# Fitting a nanobody to a TusA family sulfurtransferase

How can a binder satisfy an exposed strand edge, a mixture of charges and a greasy helix face all at once? That is the problem posed by this site on a TusA family sulfurtransferase from Bacillota. All structures and binding outcomes here are computed predictions, not bench measurements.

Target sequence: MREIDARGLSCPEPVMQVNMALKAFPGEELKILVSEAHSYHNVEDLLKDKKIAYEGKELEEHYEIIARP

Starting nanobody (VHH): QVQLVESGGGSVQAGGSLRLSCAASGSTVILGTMGWFRQAPGKEREGVAALNAFSGRTYYADSVKGRFTVSLDNAKNTVYLQMNSLKPEDTALYYCAATAIAFTGALSVDDYAYWGQGTQVTVSA

Folding the sequences together gives this model.
């Protein structure tokens, strides 16, 4: 599992980071950290568009998404 | 593409300090993670320290925690490794590495796309 730390990045950079990781590590599970709700929802939308299974949760200071391509 | 050039290696007595530098040049690619690796003779290249250029978070191998510090000068696209309390087992060829992806704790060789040529660090007993 590879972890992407996109906390502190603003739209659209978190989605761009996830796209780069999906391309670089095809088929590998990704853990994605984002600071803001809109970044979380944008990453969800990307994964839905690519038909990639994922689980997301809100934590105390950030959001976490686990993508299972 | 991105070019990484390490400097600052040399020989030092145990307990001494060295500061390594790695200058990144030659690209418009924004680097998300920069790291330091080392390889001793007959051993595999191992991750030493990493820095997420966006969050500023740093990560270290257990063997160097409290002794080594990684930092970044964004204006110069230069990452540093301050090595204190050096031990003979720190002797190795030290490599700078970088990637556009903003990783958490990227201490695996496979995490990095760009590599420097390495700088030798030798620590005498």
């Amino acid at each position: 599992m590879r972890e992407i730390d996109a906390r502190g990045l603003s739209c659209p950079e978190p989605v761009m980071q996830v796209n780069m990781a999906l391309k670089a590590f095809p088929g590998e599970e990704l853990k994605i950290l984002v600071s803001e709700a809109h970044s979380y929802h944008n990453v969800e939308d990307l994964l839905k568009d690519k038909k990639i299974a994922y689980e997301g949760k809100e934590l105390e200071e950030h959001y976490e998404i686990i993508a299972r391509p | 593409q991105v070019q990484l050039v390490e400097s600052g290696g040399g020989s030092v007595q145990a307990g001494g300090s060295l500061r390594l530098s790695c200058a990144a040049s030659g690209s418009t690619v924004i680097l998300g993670t920069m790291g330091w690796f080392r390889q001793a003779p007959g051993k595999e290249r191992e991750g030493v320290a990493a820095l997420n250029a966006f969050s500023g978070r740093t990560y270290y191998a257990d063997s160097v925690k409290g002794r080594f510090t990684v930092s970044l000068d964004n204006a110069k696209n230069t990452v540093y490794l301050q090595m204190n309390s050096l031990k003979p087992e720190d002797t190795a060829l030290y490599y700078c590495a970088a990637t556009a992806i903003a990783f958490t704790g990227a201490l695996s060789v496979d995490d990095y796309a760009y590599w420097g040529q390495g700088t030798q660090v030798t620590v005498s007993a």

Numbering runs sequentially along each chain, without an antibody scheme. In the starting model, the binder's CDR3 loop pairs backbone to backbone with target Glu3 and Asp5, while CDR2 lies near target Asp5, Arg7 and Leu9. Each candidate is built on and compared with the baseline, the best design so far.

## T104V

Introduce T104V and what you get is essentially no shift in predicted binding. In CDR3, binder Thr104 rests against target Glu3 and shares a backbone hydrogen bond with it. Valine, similar in shape, keeps both contacts and also touches target Asp5, to no evident benefit. Threonine stays.

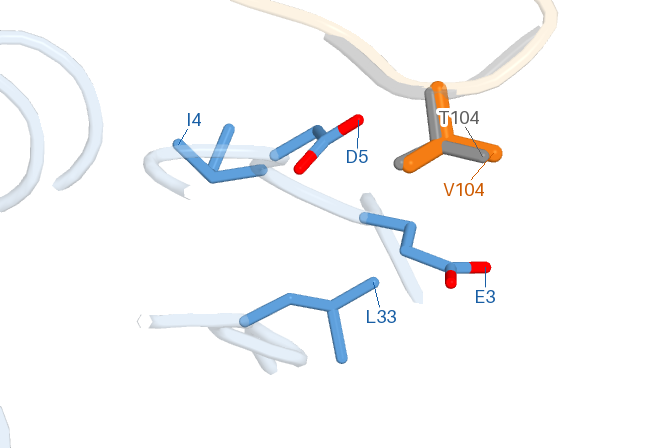
T104V near target Glu3 and Asp5, with the old side chain gray, the new one orange and target residues blue. Dashes in these pictures mark polar contacts in a single prediction; a bond that most other predictions lack is treated as absent in the text.

## F54R and D110S

The binder is altered by F54R and D110S, and its predicted grip tightens. In CDR2, Arg54 lies against target Leu9 as phenylalanine did, and adds a salt bridge to target Glu13. In CDR3, Asp110 only grazes target Arg2 and Phe25, whereas Ser110 hydrogen-bonds to Arg2.

Elsewhere, binder Ser55 loses its hydrogen bond to target Asp5, and binder Arg57 stops packing against target Arg7. The new polar contacts may outweigh these losses, though neither substitution can be credited alone. Both enter the baseline.

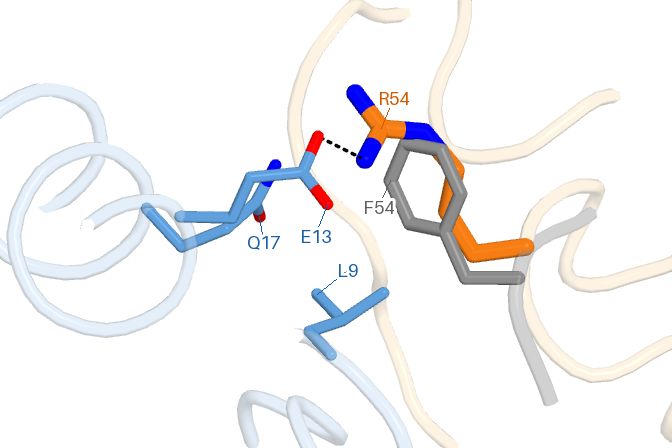
F54R with target Leu9, Glu13 and Gln17.

## D111G

When D111G is modeled, the complex is strongly destabilized. Asp111 in CDR3 forms a salt bridge with target Arg2, and with glycine there, no reliable binding arrangement emerges. Losing the charge is a likely cause, although glycine may also make the loop too flexible. Aspartate is retained.

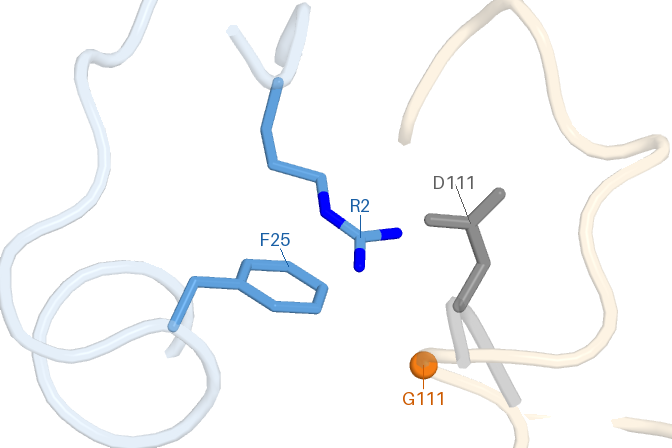
D111G with target Arg2 and Phe25.

## T104V alongside Arg54 and Ser110

On this baseline, the T104V candidate looks like a step backward in predicted binding. Binder Thr104 now makes an additional hydrogen bond to target Glu3, which valine, lacking a hydroxyl, gives up. Binder Ile101 also loses contact with target Ala21.

These losses apparently outweigh the gains: binder Val104 touches target Asp5, binder Tyr59 hydrogen-bonds to that same residue, and binder Arg57 packs against target Arg7. The baseline stands.

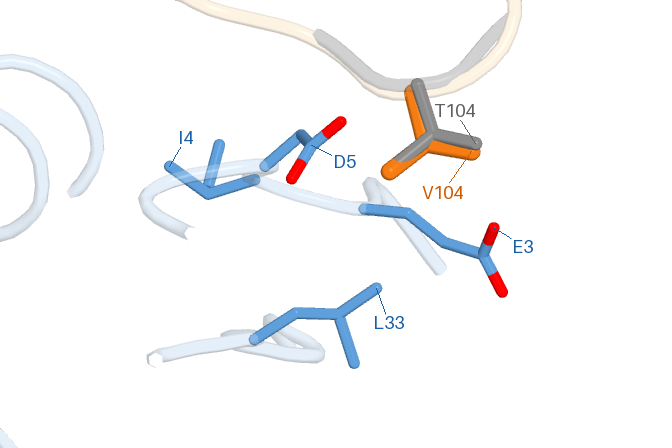
T104V with target Glu3, Ile4 and Asp5.

## F103Y

Checked in silico, F103Y looks like a major downgrade. Phe103 in CDR3 nestles against target Arg2, Ile4 and Phe25, but the tyrosine candidate cannot be placed with confidence. Tyrosine adds only a hydroxyl, which suggests that a polar group at the ring's tip fits poorly in these largely nonpolar surroundings. The substitution is dropped.

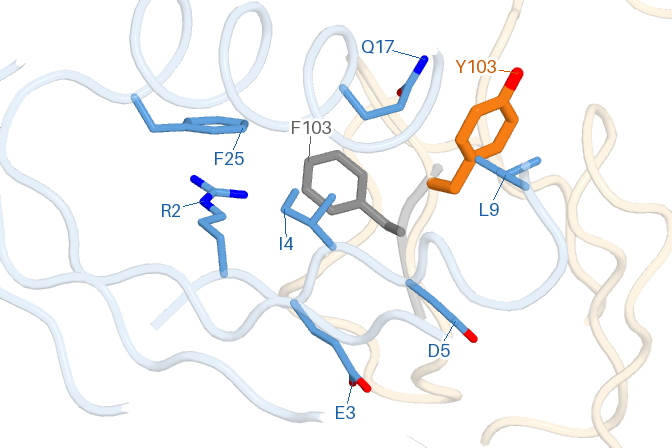
F103Y with target Arg2, Ile4 and Phe25.

## F103Y and S110E

Introduce F103Y with S110E and you get a steep decline in predicted binding. The baseline's Phe103 packing and its Ser110 hydrogen bond to target Arg2 give way to an uncertain complex. Glutamate could in principle pair with that arginine, but it does not rescue the tyrosine, and its own effect is unknown. Neither is kept.

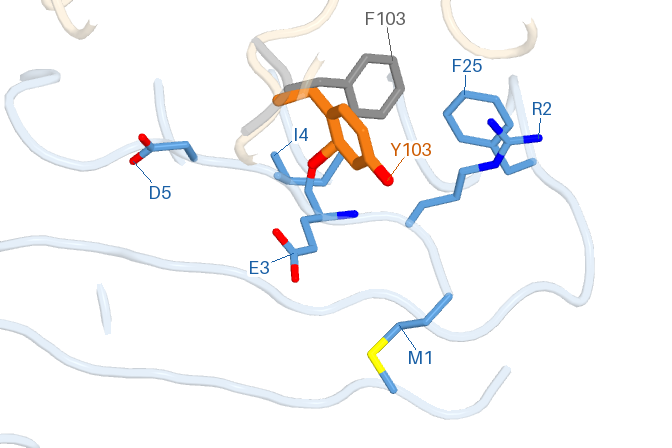
F103Y with target Met1, Arg2, Ile4 and Phe25.

## R57G

The binder is altered by R57G, which loosens its modeled hold on the target. Arg57 in CDR2 forms a salt bridge with target Asp5 while sitting near the like-charged target Arg7. Glycine makes no lasting contact, though binder Ile101 gains one with target Ile4. The bridge seems worth more than the repulsion costs, and arginine stays.

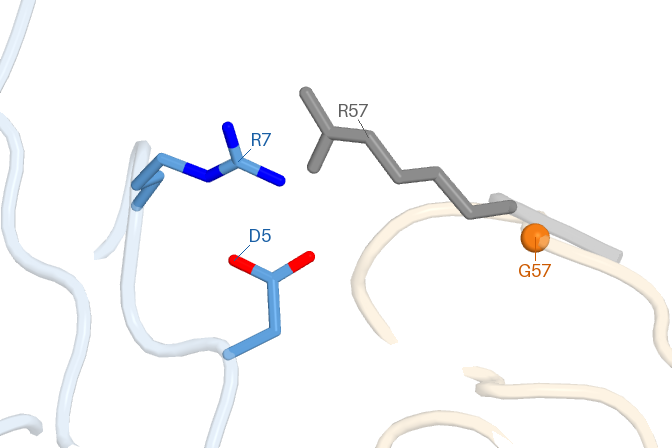
R57G with target Asp5 and Arg7.

## S110Y and D111Y

When S110Y and D111Y are modeled together, the complex is severely destabilized. Binder Ser110 and Asp111 both engage target Arg2, and the double tyrosine candidate finds no dependable orientation. As with D111G, the missing negative charge could be responsible, but so could the added bulk. The pair is discarded.

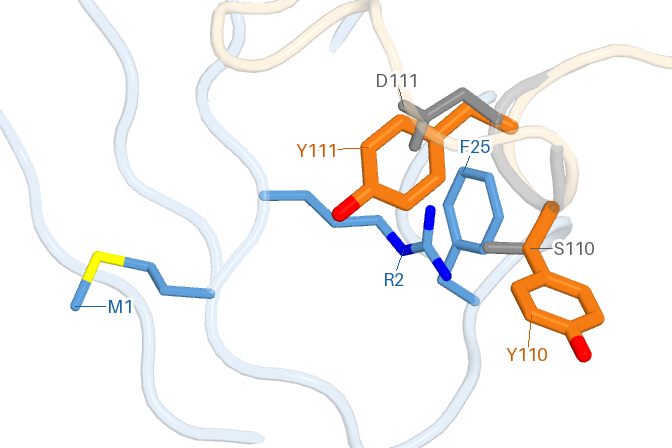
S110Y and D111Y laid onto the earlier design's pose, with target Met1, Arg2 and Phe25.

## I101H and T104N

The candidate carrying I101H and T104N looks like a long step backward in the predictions. In the baseline's CDR3, Ile101 covers target Met20, Ala21 and Phe25, while Thr104 bonds to target Glu3. The candidate's placement is too uncertain to assign contacts. Polar histidine may suit that greasy patch poorly, but asparagine could share the blame. Neither carries forward.

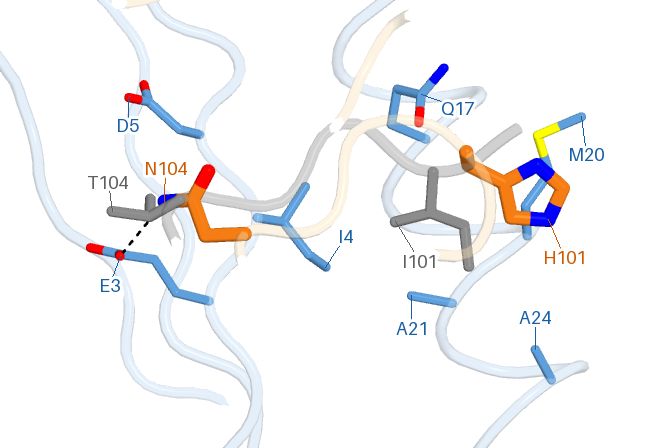
I101H and T104N with target Glu3, Asp5, Met20 and Ala21.

## I101G

Checked computationally, I101G looks like a severe downgrade. Glycine removes the side chain that lies against target Met20, Ala21 and Phe25, and no convincing complex remains. This substitution comes alone, so it implicates Ile101 directly, probably as a hydrophobic anchor that may also steady the loop. Isoleucine stays.

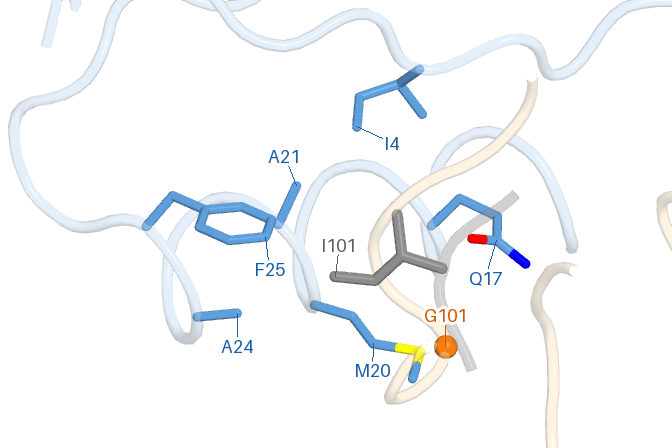
I101G with target Met20, Ala21, Ala24 and Phe25.

## A102V

Introduce A102V and the result is an improvement in predicted binding. Ala102 in CDR3 works through its backbone, hydrogen-bonding to the backbone of target Asp5 and to target Gln17. Valine preserves those bonds and adds packing against target Asp5, Ala6 and Gln17. Its branched side chain plausibly fills spare room between strand and helix. Val102 joins the baseline.

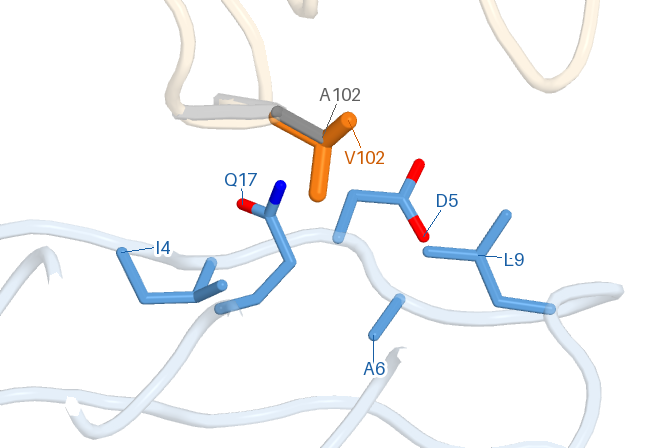
A102V with target Asp5, Ala6 and Gln17.

## V102T and F103W

The binder is altered by V102T and F103W, leaving its predicted grip about as it was. Thr102 keeps the backbone bonds and adds hydrogen bonds to target Gln17 and the Asp5 backbone, but no longer packs on target Asp5 or Ala6. Trp103 retains phenylalanine's contacts and also reaches target Glu3 and Ala21.

Meanwhile, binder Asn52 loses its hydrogen bond to the target Asp5 backbone. Gains and losses may cancel, so neither substitution is necessarily neutral alone. The baseline is unchanged.

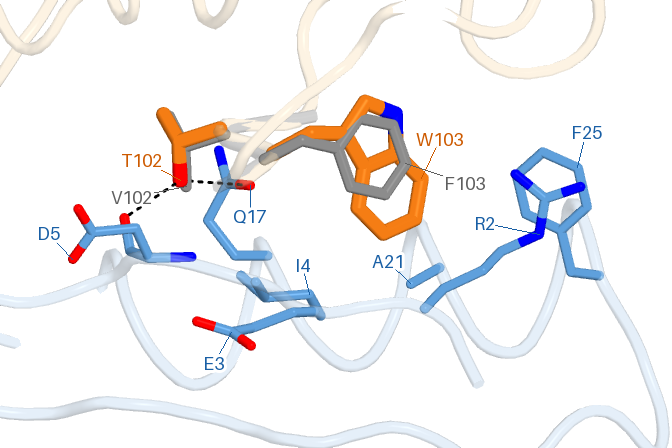
V102T and F103W with target Glu3, Asp5, Gln17, Ala21 and Phe25.

## T104V alongside Val102

When T104V is modeled on this baseline, the complex is about as stable as before. Valine keeps the contacts with target Glu3 and touches target Asp5, while binder Asn52 loses its bond to Asp5 and binder Val102 its packing on target Ala6.

Thr104 lacks its additional hydrogen bond to target Glu3 here, just as in the starting design. That may explain why valine is harmless in these settings but costly when the bond is present. Threonine remains.

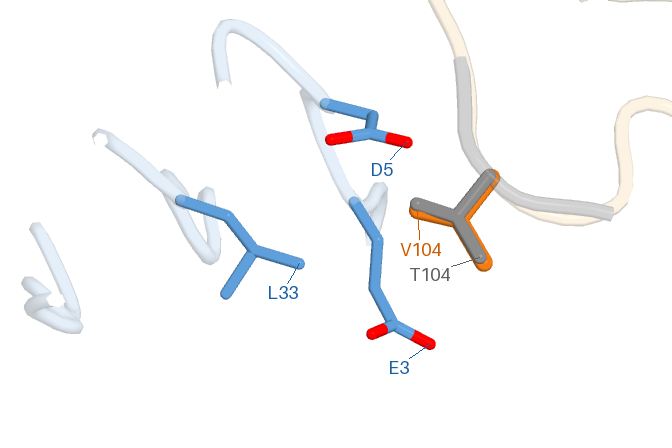
T104V with target Glu3, Asp5 and Leu33.

## S55A and V102P

The S55A and V102P candidate looks like a large setback for predicted binding, with no trustworthy bound structure. Ser55 in CDR2 only brushes target Arg7, whereas binder Val102 pairs with the backbone of target Asp5. Proline lacks an amide hydrogen and restricts backbone shape, making it the likelier culprit, though it is not tested alone. Both are dropped.

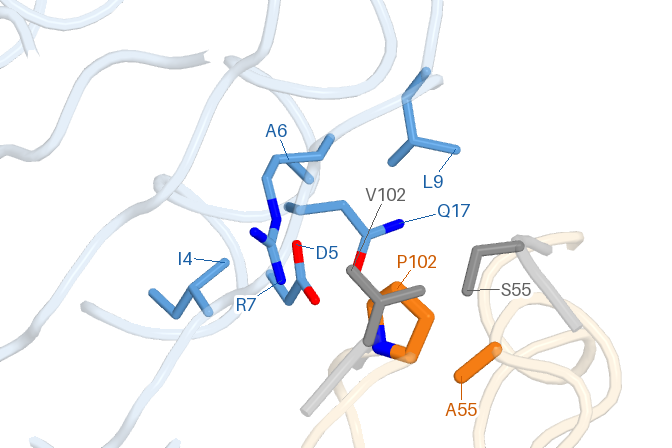
S55A and V102P with target Asp5, Ala6, Arg7 and Gln17.

## F103L

Checked in silico, F103L looks like an upgrade. Where binder Phe103 touches target Arg2, Ile4 and Phe25, leucine keeps only Phe25. Binder Ile101 also settles against that ring, while binder Asn52 loses its bond to the target Asp5 backbone.

The contacts do not readily explain the gain, although a smaller nonpolar side chain might let the loop seat more comfortably. Leu103 enters the baseline.

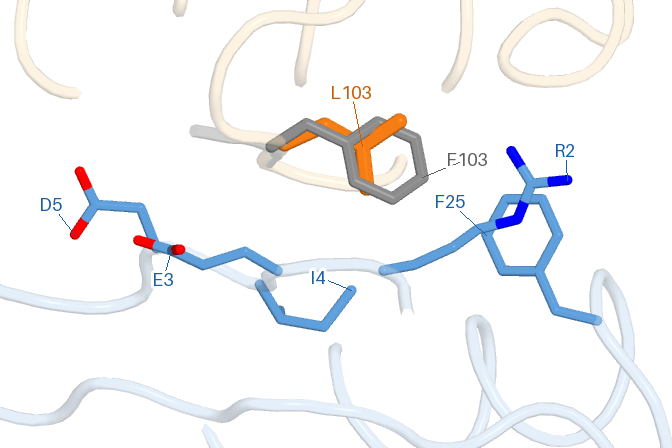
F103L with target Arg2, Ile4 and Phe25.

## V102A

Introduce V102A and what you get is a decline in predicted binding. Alanine keeps the backbone hydrogen bonds but gives up valine's packing on target Asp5, Ala6 and Gln17. The reversal supports the idea that this packing helps, whether phenylalanine or leucine sits next door. Valine stays.

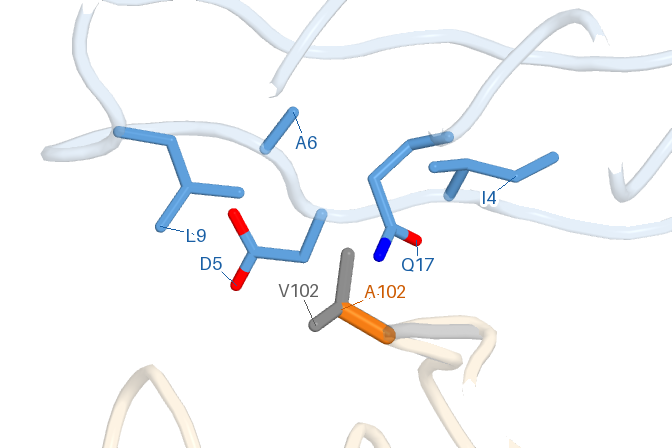
V102A with target Asp5, Ala6 and Gln17.

## The resulting design

The best design overall carries F54R, A102V, F103L and D110S. It is predicted to bind far better than the starting nanobody, and its interface is modeled with confidence.

Final sequence: QVQLVESGGGSVQAGGSLRLSCAASGSTVILGTMGWFRQAPGKEREGVAALNARSGRTYYADSVKGRFTVSLDNAKNTVYLQMNSLKPEDTALYYCAATAIVLTGALSVSDYAYWGQGTQVTVSA

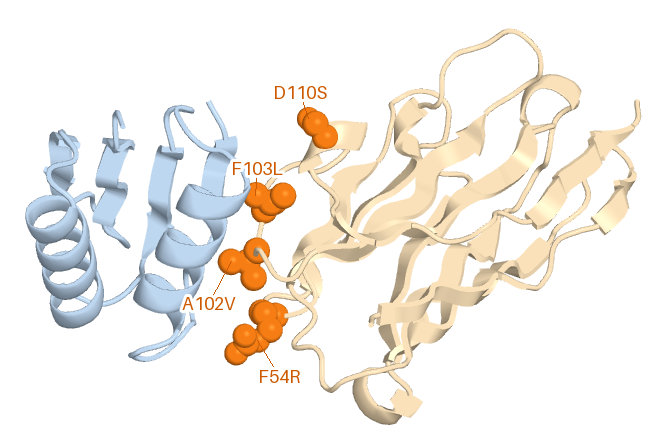
The whole final complex, with the target pale blue, the binder pale orange and side chains that differ from the start as orange spheres.

## What this target wants from a binder

The predictions favor a CDR3 whose backbone pairs with target Asp5 and Glu3 through binder positions 102 and 104, and bonds to target Gln17 through positions 100 and 102. Valine is preferred over alanine at 102. At 104, threonine matches or beats valine, apparently because it can offer an additional hydrogen bond.

Around target Met20 and Phe25, the models favor nonpolar side chains: isoleucine at binder 101 and leucine at 103. The target's charges call for complementary partners, with binder Asp111 facing Arg2 and binder Arg57 facing Asp5. Binder Arg54, reaching target Glu13, and binder Ser110, reaching target Arg2, are supported as a pair.

The predictions argue against glycine at binder 57, 101 or 111, and against tyrosine at 103. Proline at 102, histidine at 101 with asparagine at 104, and tyrosines at 110 and 111 also look risky, though that evidence comes only from combined substitutions.